# Swapping side chains on a minibinder for Immunity protein 26

The target was Immunity protein 26 from Bacillota, in a sequence that may represent a single domain. Its site spread across strands, loops and helices, mixing aromatic and aliphatic side chains with polar and charged ones.

Target sequence: MSKRIKVGNLYGIPLSNGKFAFGRLMKDAGIAIYSHIGTDINDLPVNEEYQFIVGIYKTDINKDLIYIKNIPFESEELEWPPPSYIYDAISGKYQIYHKGEIYSSCKENCIGLEATAAWHTNHIIDRIMGDDKWGGILKLIDNENNFR

Starting binder, 94 residues: MDLKELLEKVNKREGTYKAIGKEAPVKGEDKPDVLFDVLNPDGEVKWSGIISVFDDDVSEEDVVEYVRGVMDKYDSGEDVPPNNVAMAPSSVEF

This is the structural model for those sequences.
Amino acid sequence: MSKRIKVGNLYGIPLSNGKFAFGRLMKDAGIAIYSHIGTDINDLPVNEEYQFIVGIYKTDINKDLIYIKNIPFESEELEWPPPSYIYDAISGKYQIYHKGEIYSSCKENCIGLEATAAWHTNHIIDRIMGDDKWGGILKLIDNENNFR
Amino acid sequence: MDLKELLEKVNKREGTYKAIGKEAPVKGEDKPDVLFDVLNPDGEVKWSGIISVFDDDVSEEDVVEYVRGVMDKYDSGEDVPPNNVAMAPSSVEF
């Protein structure tokens, strides 16, 4: 039976410790990963607190995730992921991606944003489990504040 | 630099992964970025990346080396990190 990939879909994400994380699908292939971790697939999140929001490869959703139900967002604005940044290591340029648009920016405006990146399910799980070696590199921070 | 010729150079290699690409407009700029997708042998997108290919400071050689590097990692079975990329076209509609 086919499962329609649709904005607002709630998915269960099996973890290696037998618990479940949960993700809510957004526009632009965004997935909002809940802070809540369930003891089983029926132990669903009860509020809209997210630990992080990243892109997910569309091909991974039906392969790796467990469809639970569709929960429409309260408004169209809530369906969109927050802005994210593009850093092009070849050109050295910073850009911002938001709502299908790319525009030029600077490092200062990108501080605090997630990188514009799609994640495979195994990397999402690694981040949830605290084994992620990529998330800290991809989220832009202001290093100057670390030494004052 | 011609995107079709660039992709021919990227794909002229030993290996099973293939790259495709398309222009991605940048608001208020006359030069677009290029969104690259790296596909496995079954045609599934396994990696996407945005590169300012047409920027004056970017050489064709650097772009070819970078995208081939990603394809080489997949051919060798190395873990390829999430990249600083826009959502892949196959995952989102522009």
């Amino acid at each position: 039976m086919s499962k329609r990939i649709k904005v607002g879909n709630l998915y269960g994400i099996p973890l290696s410790n037998g618990k479940f994380a949960f993700g809510r699908l957004m526009k632009d292939a965004g997935i909002a990963i809940y802070s809540h971790i369930g003891t089983d697939i029926n132990d669903l999140p009860v509020n809209e607190e997210y630990q992080f929001i990243v892109g997910i490869y569309k091909t991974d959703i039906n392969k790796d995730l467990i469809y639970i139900k569709n929960i429409p967002f309260e408004s169209e604005e809530l369906e969109w992921p927050p802005p994210s940044y593009i850093y092009d290591a070849i050109s050295g340029k910073y850009q911002i991606y938001h709502k299908g648009e790319i525009y030029s920016s600077c490092k200062e405006n990108c501080i605090g944003l997630e990188a514009t990146a799609a994640w495979h399910t195994n990397h999402i799980i690694d981040r949830i489990m605290g084994d992620d070696k990529w998330g800290g590199i991809l989220k832009l921070i202001d290093n100057e504040n670390n030494f004052r | 630099m011609d995107l079709k010729e660039l992709l021919e150079k990227v794909n002229k290699r030993e290996g099973t992964y293939k790259a495709i690409g398309k222009e991605a407009p940048v608001k208020g700029e006359d030069k677009p970025d290029v969104l690259f997708d790296v596909l496995n042998p079954d045609g599934e997108v396994k990696w996407s990346g945005i590169i300012s290919v047409f920027d004056d400071d970017v050489s064709e050689e650097d772009v070819v080396e970078y995208v081939r590097g990603v394809m080489d990692k997949y051919d060798s079975g190395e873990d390829v990190p999430p990249n600083n990329v826009a959502m892949a076209p196959s995952s989102v509609e522009f």

Each trial applied swaps to the working design, the best binder so far, and was compared with it. Every structure, gain, loss and tie here is a computational estimate, not a measurement.

## D33→I and D55→E

D33→I with D55→E ranked worse. Binder D33, on the second strand, traded its hydrogen bond to target Q95 for nonpolar contact with target I102. In a binder loop, E55 preserved the salt bridge to target K93, making the lost hydrogen bond the likelier cost.

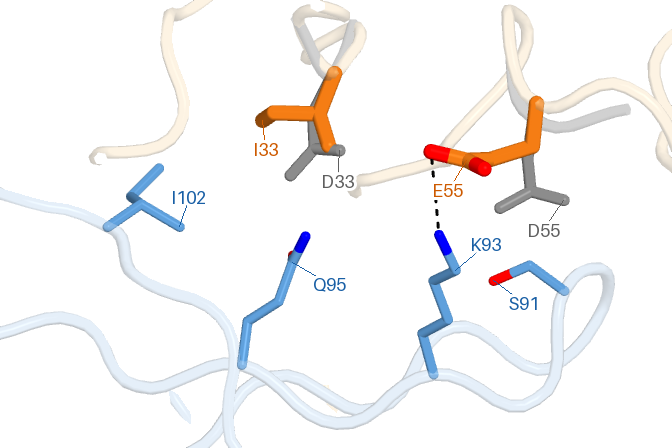
D33→I and D55→E near target K93, Q95 and I102, with old side chains gray, new ones orange and target residues blue. Here and below, any dashes link polar atoms that lie close in one sampled model; a bond that most other predictions lack is treated as absent in the text.

## S48→V, I51→F and V85→S

Together, S48→V, I51→F and V85→S ranked better and entered the working design. On the binder's third strand, V48 kept a backbone hydrogen bond to target Y57 and added packing against it. F51 covered target D88 as well as I90, while loop position 85 stayed peripheral. Broader packing may have outweighed a lost hydrogen bond from binder S52 to target D88.

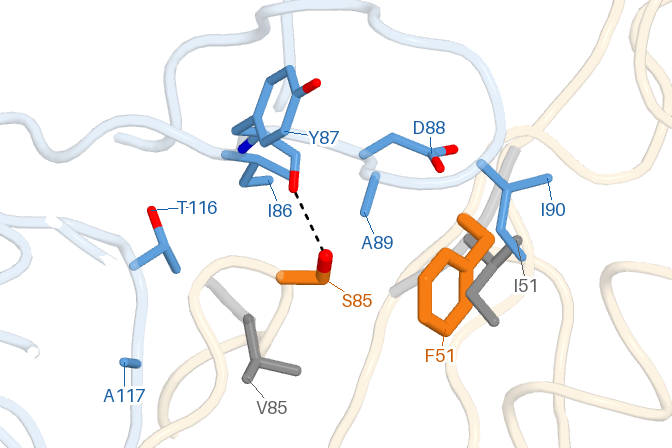
I51→F and V85→S near target D88, I90 and T116.

## D33→E and D55→E

The pairing of D33→E and D55→E ranked worse. Binder E33 still hydrogen-bonded to target Q95, but its longer side chain brought negative charge near target D88. Since binder E55 kept its contacts with target K93, repulsion was a plausible cause.

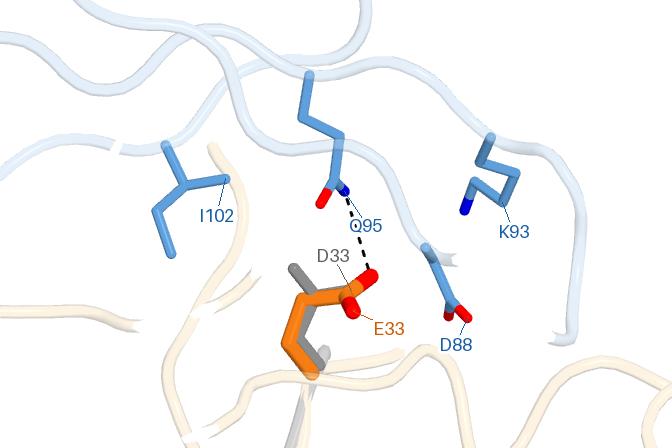
D33→E near target D88 and Q95.

## V58→I, N83→L and A86→E

The loop swaps V58→I, N83→L and A86→E were expected to hurt. Binder I58 kept the same partners, and the previously peripheral position 83 reached target L138. However, E86 gave up alanine's backbone hydrogen bond to target T116 and its packing against A117. The binder also shifted, losing a bond to target H120, which may have added to the cost.

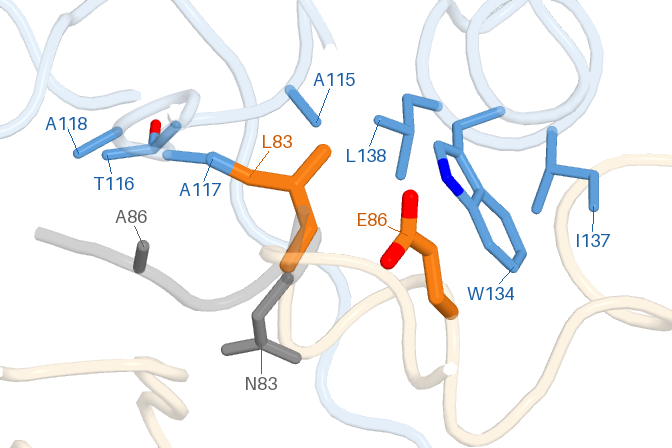
N83→L and A86→E near target T116, A117 and L138.

## D79→E and M87→A

D79→E and M87→A, both in loops, left the ranking about level. Binder E79 kept a hydrogen bond to target H123, lost one to W134 and gained a salt bridge to K133. A87 gave up methionine's contacts with target Y97 and I102. Gains and losses may have cancelled, and neither swap was kept.

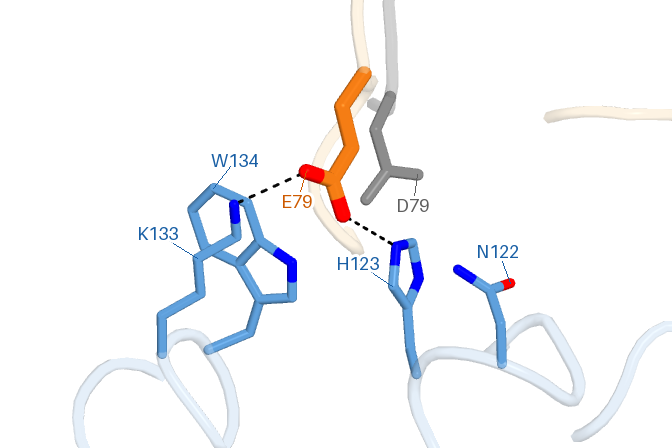
D79→E near target H123, K133 and W134.

## V48→S and M87→P

V48→S with M87→P made little difference, so the working design stood. Binder S48 lost packing against target Y57 but retained the backbone bond, which needs no particular side chain. P87 still touched target Y97, exchanging I102 for T116. Both positions appeared tolerant.

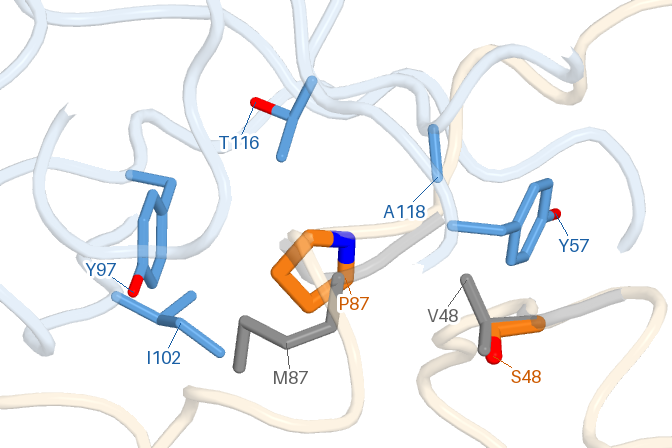
V48→S and M87→P near target Y57, Y97 and T116.

## E29→R and D55→N

With E29→R and D55→N, the binder ranked worse. Loop residue R29 kept the hydrogen bond to target S104 but placed positive charge near target K93. Neutral N55 meanwhile lost its salt bridge to that lysine. Replacing attraction with repulsion probably contributed.

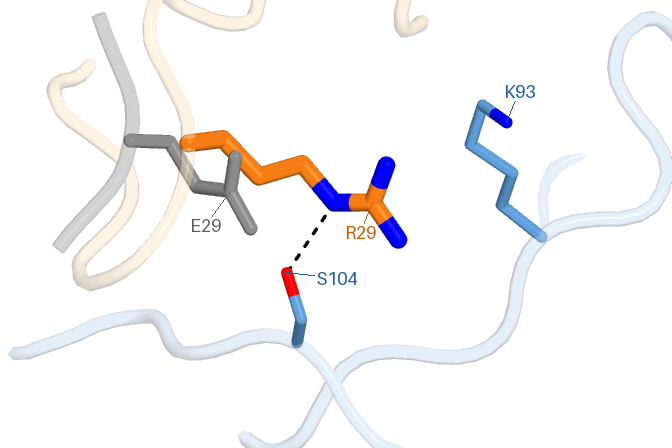
E29→R near target K93 and S104.

## K46→E, F51→M and V92→I

K46→E, F51→M and V92→I ranked about the same and were not adopted. On the third strand, E46 removed a like-charge pairing with target K63, keeping the backbone bond to target H120 but not the packing. M51 touched target I90 without D88, and loop residue 92 moved from target A29 to D28. Charge relief may have offset thinner packing.

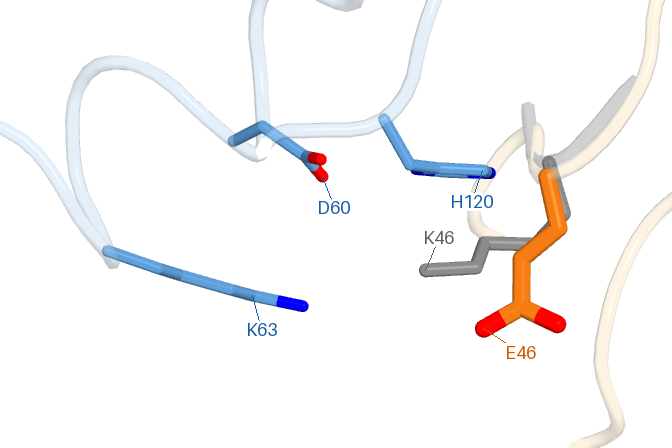
K46→E near target K63 and H120.

## A86→G and A88→P

A86→G and A88→P were expected to help, and both were carried forward. Binder residue 88 moved from target D28 onto Y97, an aromatic surface well suited to proline's ring. G86 lost its backbone bond to target T116 and its contact with A117. Perhaps flexible glycine and rigid proline together let the loop sit more comfortably.

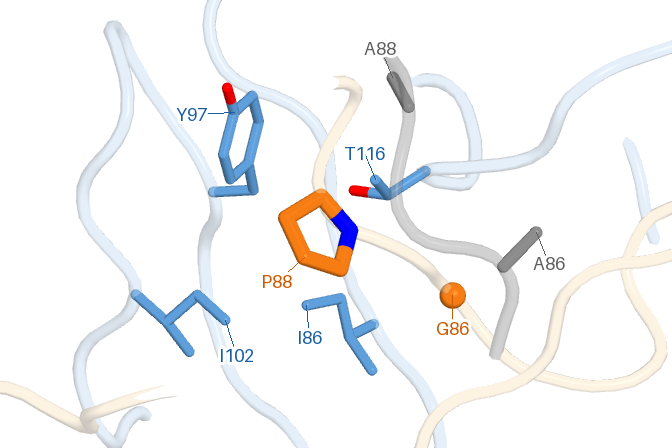
A86→G and A88→P near target Y97 and T116, with the old binder laid onto the new pose.

## P82→F and N83→D

Combining P82→F with N83→D ranked worse. Binder P82 had nestled against target W119, H123 and W134, whereas F82 met W134 and I137. Position 83 remained marginal. The larger ring apparently could not reproduce proline's fit, and a bond to target H120 disappeared too.

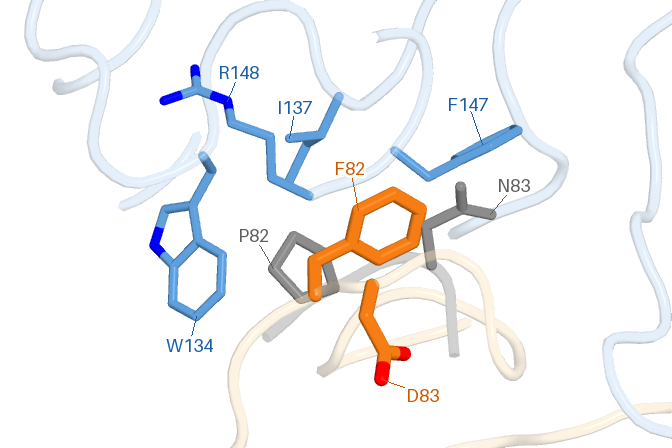
P82→F and N83→D near target W134, I137 and R148, with the old binder laid onto the new pose.

## D33→L, D62→G and F94→I

The set D33→L, D62→G and F94→I was expected to hurt. Binder L33 exchanged the bond to target Q95 for contact with I102. Terminal F94 had rested against target I5, L25, A29 and I61, but the smaller I94 reached just V7 and L25. Position 62 only grazed the target either way, though glycine could have loosened its helix.

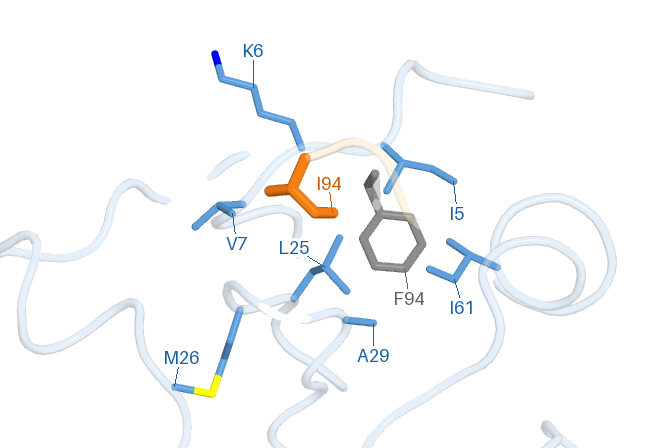
F94→I near target I5, V7, L25, A29 and I61.

## N83→R, V92→I and F94→R

A worse ranking followed N83→R, V92→I and F94→R. Neither arginine found a lasting partner, and binder I92 kept target A29 while losing Y57. Putting a charge in place of F94 abandoned the hydrophobic patch, probably the main loss.

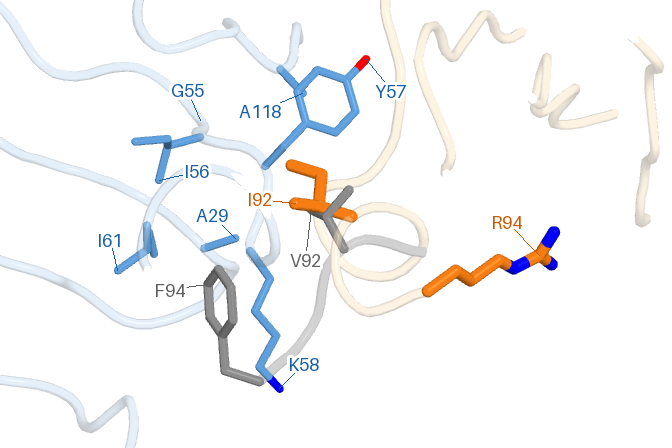
V92→I and F94→R near target A29, Y57 and I61.

## P82→E and F94→D

P82→E plus F94→D also ranked worse. Binder E82 left target W119, H123 and W134, and D94 made no stable contact. Carboxylates are costly to remove from water, which likely made them poor substitutes for rings at these largely nonpolar surfaces.

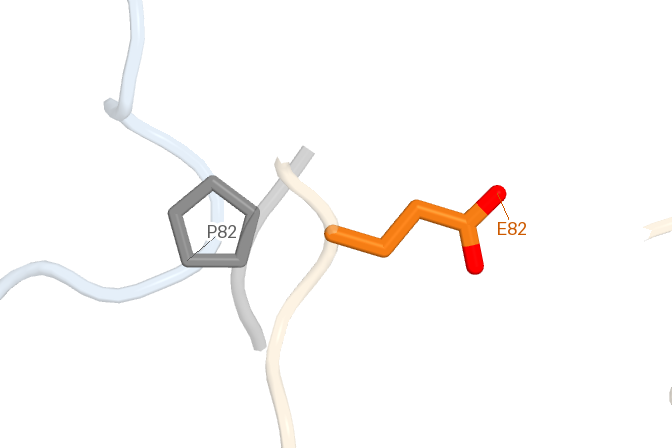
P82→E, with the old binder laid onto the new pose and no target residue close enough to draw.

## F51→I and P88→A

Reverting with F51→I and P88→A was expected to hurt. Binder I51 kept target I90 but lost D88, and A88 left target Y97. The result suggested that at least one ring mattered, without showing which.

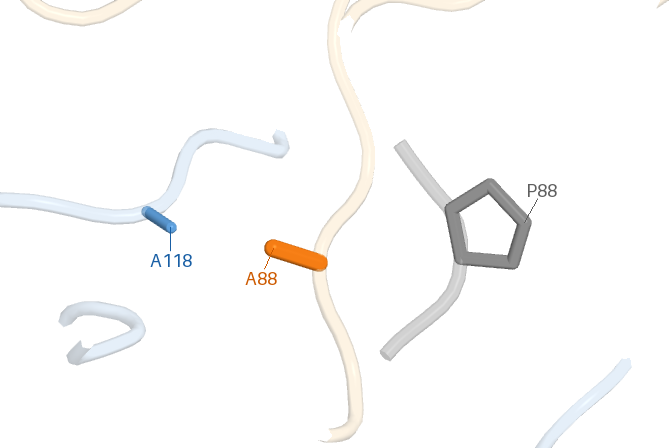
P88→A near target A118, with the old binder laid onto the new pose.

## I50→T and N84→P

I50→T with N84→P ranked better and joined the working design. Binder N84 had only brushed target Y87, but P84 formed a backbone hydrogen bond with it and lay against both Y87 and F147. On the third strand, T50 gave up packing with target I86. The proline's new contacts seemed the likelier benefit, although it was not tested alone.

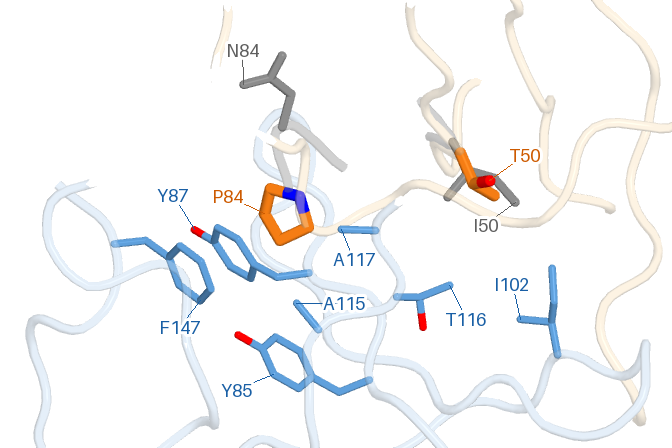
I50→T and N84→P near target Y87, I102 and F147, with the old binder laid onto the new pose.

## D33→Y and P82→A

D33→Y with P82→A ranked far worse. Binder Y33 kept a hydrogen bond to target Q95 and added packing against Q95 and I102. A82 retained target W119 but lost H123, W134 and I137. Emptying that aromatic cluster probably contributed, though the tyrosine could not be cleared.

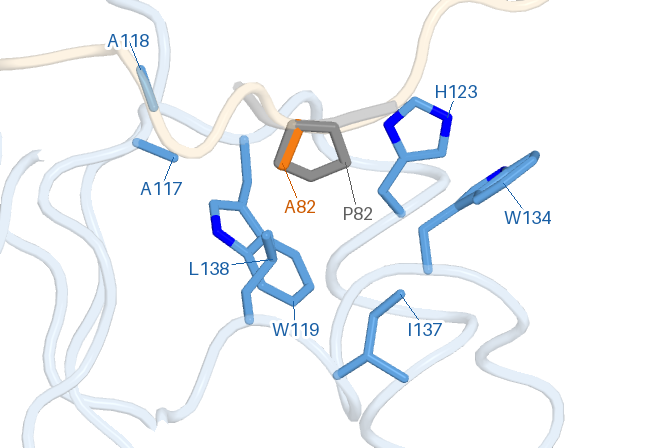
P82→A near target W119, H123, W134 and I137.

## The final design

The best design carried S48→V, I50→T, I51→F, N84→P, V85→S, A86→G and A88→P. It ranked far better than the start, with a confidently predicted interface in which binder G86 again made a backbone bond to target T116.

Final sequence: MDLKELLEKVNKREGTYKAIGKEAPVKGEDKPDVLFDVLNPDGEVKWVGTFSVFDDDVSEEDVVEYVRGVMDKYDSGEDVPPNPSGMPPSSVEF

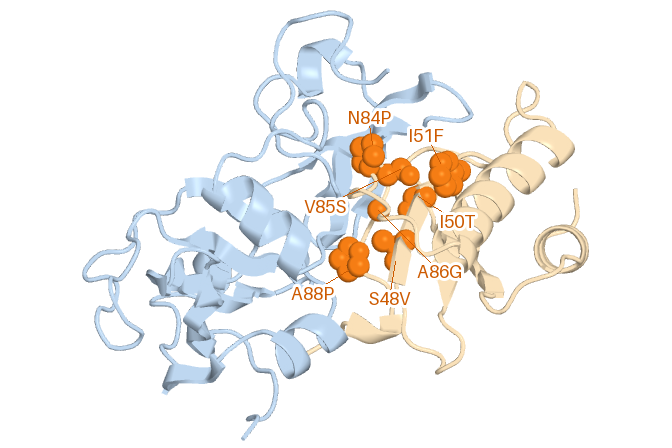
The final complex, with the target pale blue, the binder pale orange and side chains that differ from the start as orange spheres.

## What this target wants

The predictions favor rings against the target's aromatic and hydrophobic patches: binder P82 at target W119, H123 and W134, P84 at Y87 and F147, and P88 at Y97. They also favor binder F94 beside target I5 and L25, and a large nonpolar residue at binder position 51 over target I90.

Among polar contacts, they favor short acids, with binder D33 facing target Q95 and D55 facing K93. Binder positions 48 and 87 look more forgiving.

Because swaps always came in groups, individual credit remains an inference. Still, the predictions argue against replacing binder P82, shrinking or charging F94, enlarging D33, or bringing like charges near target D88 and K93.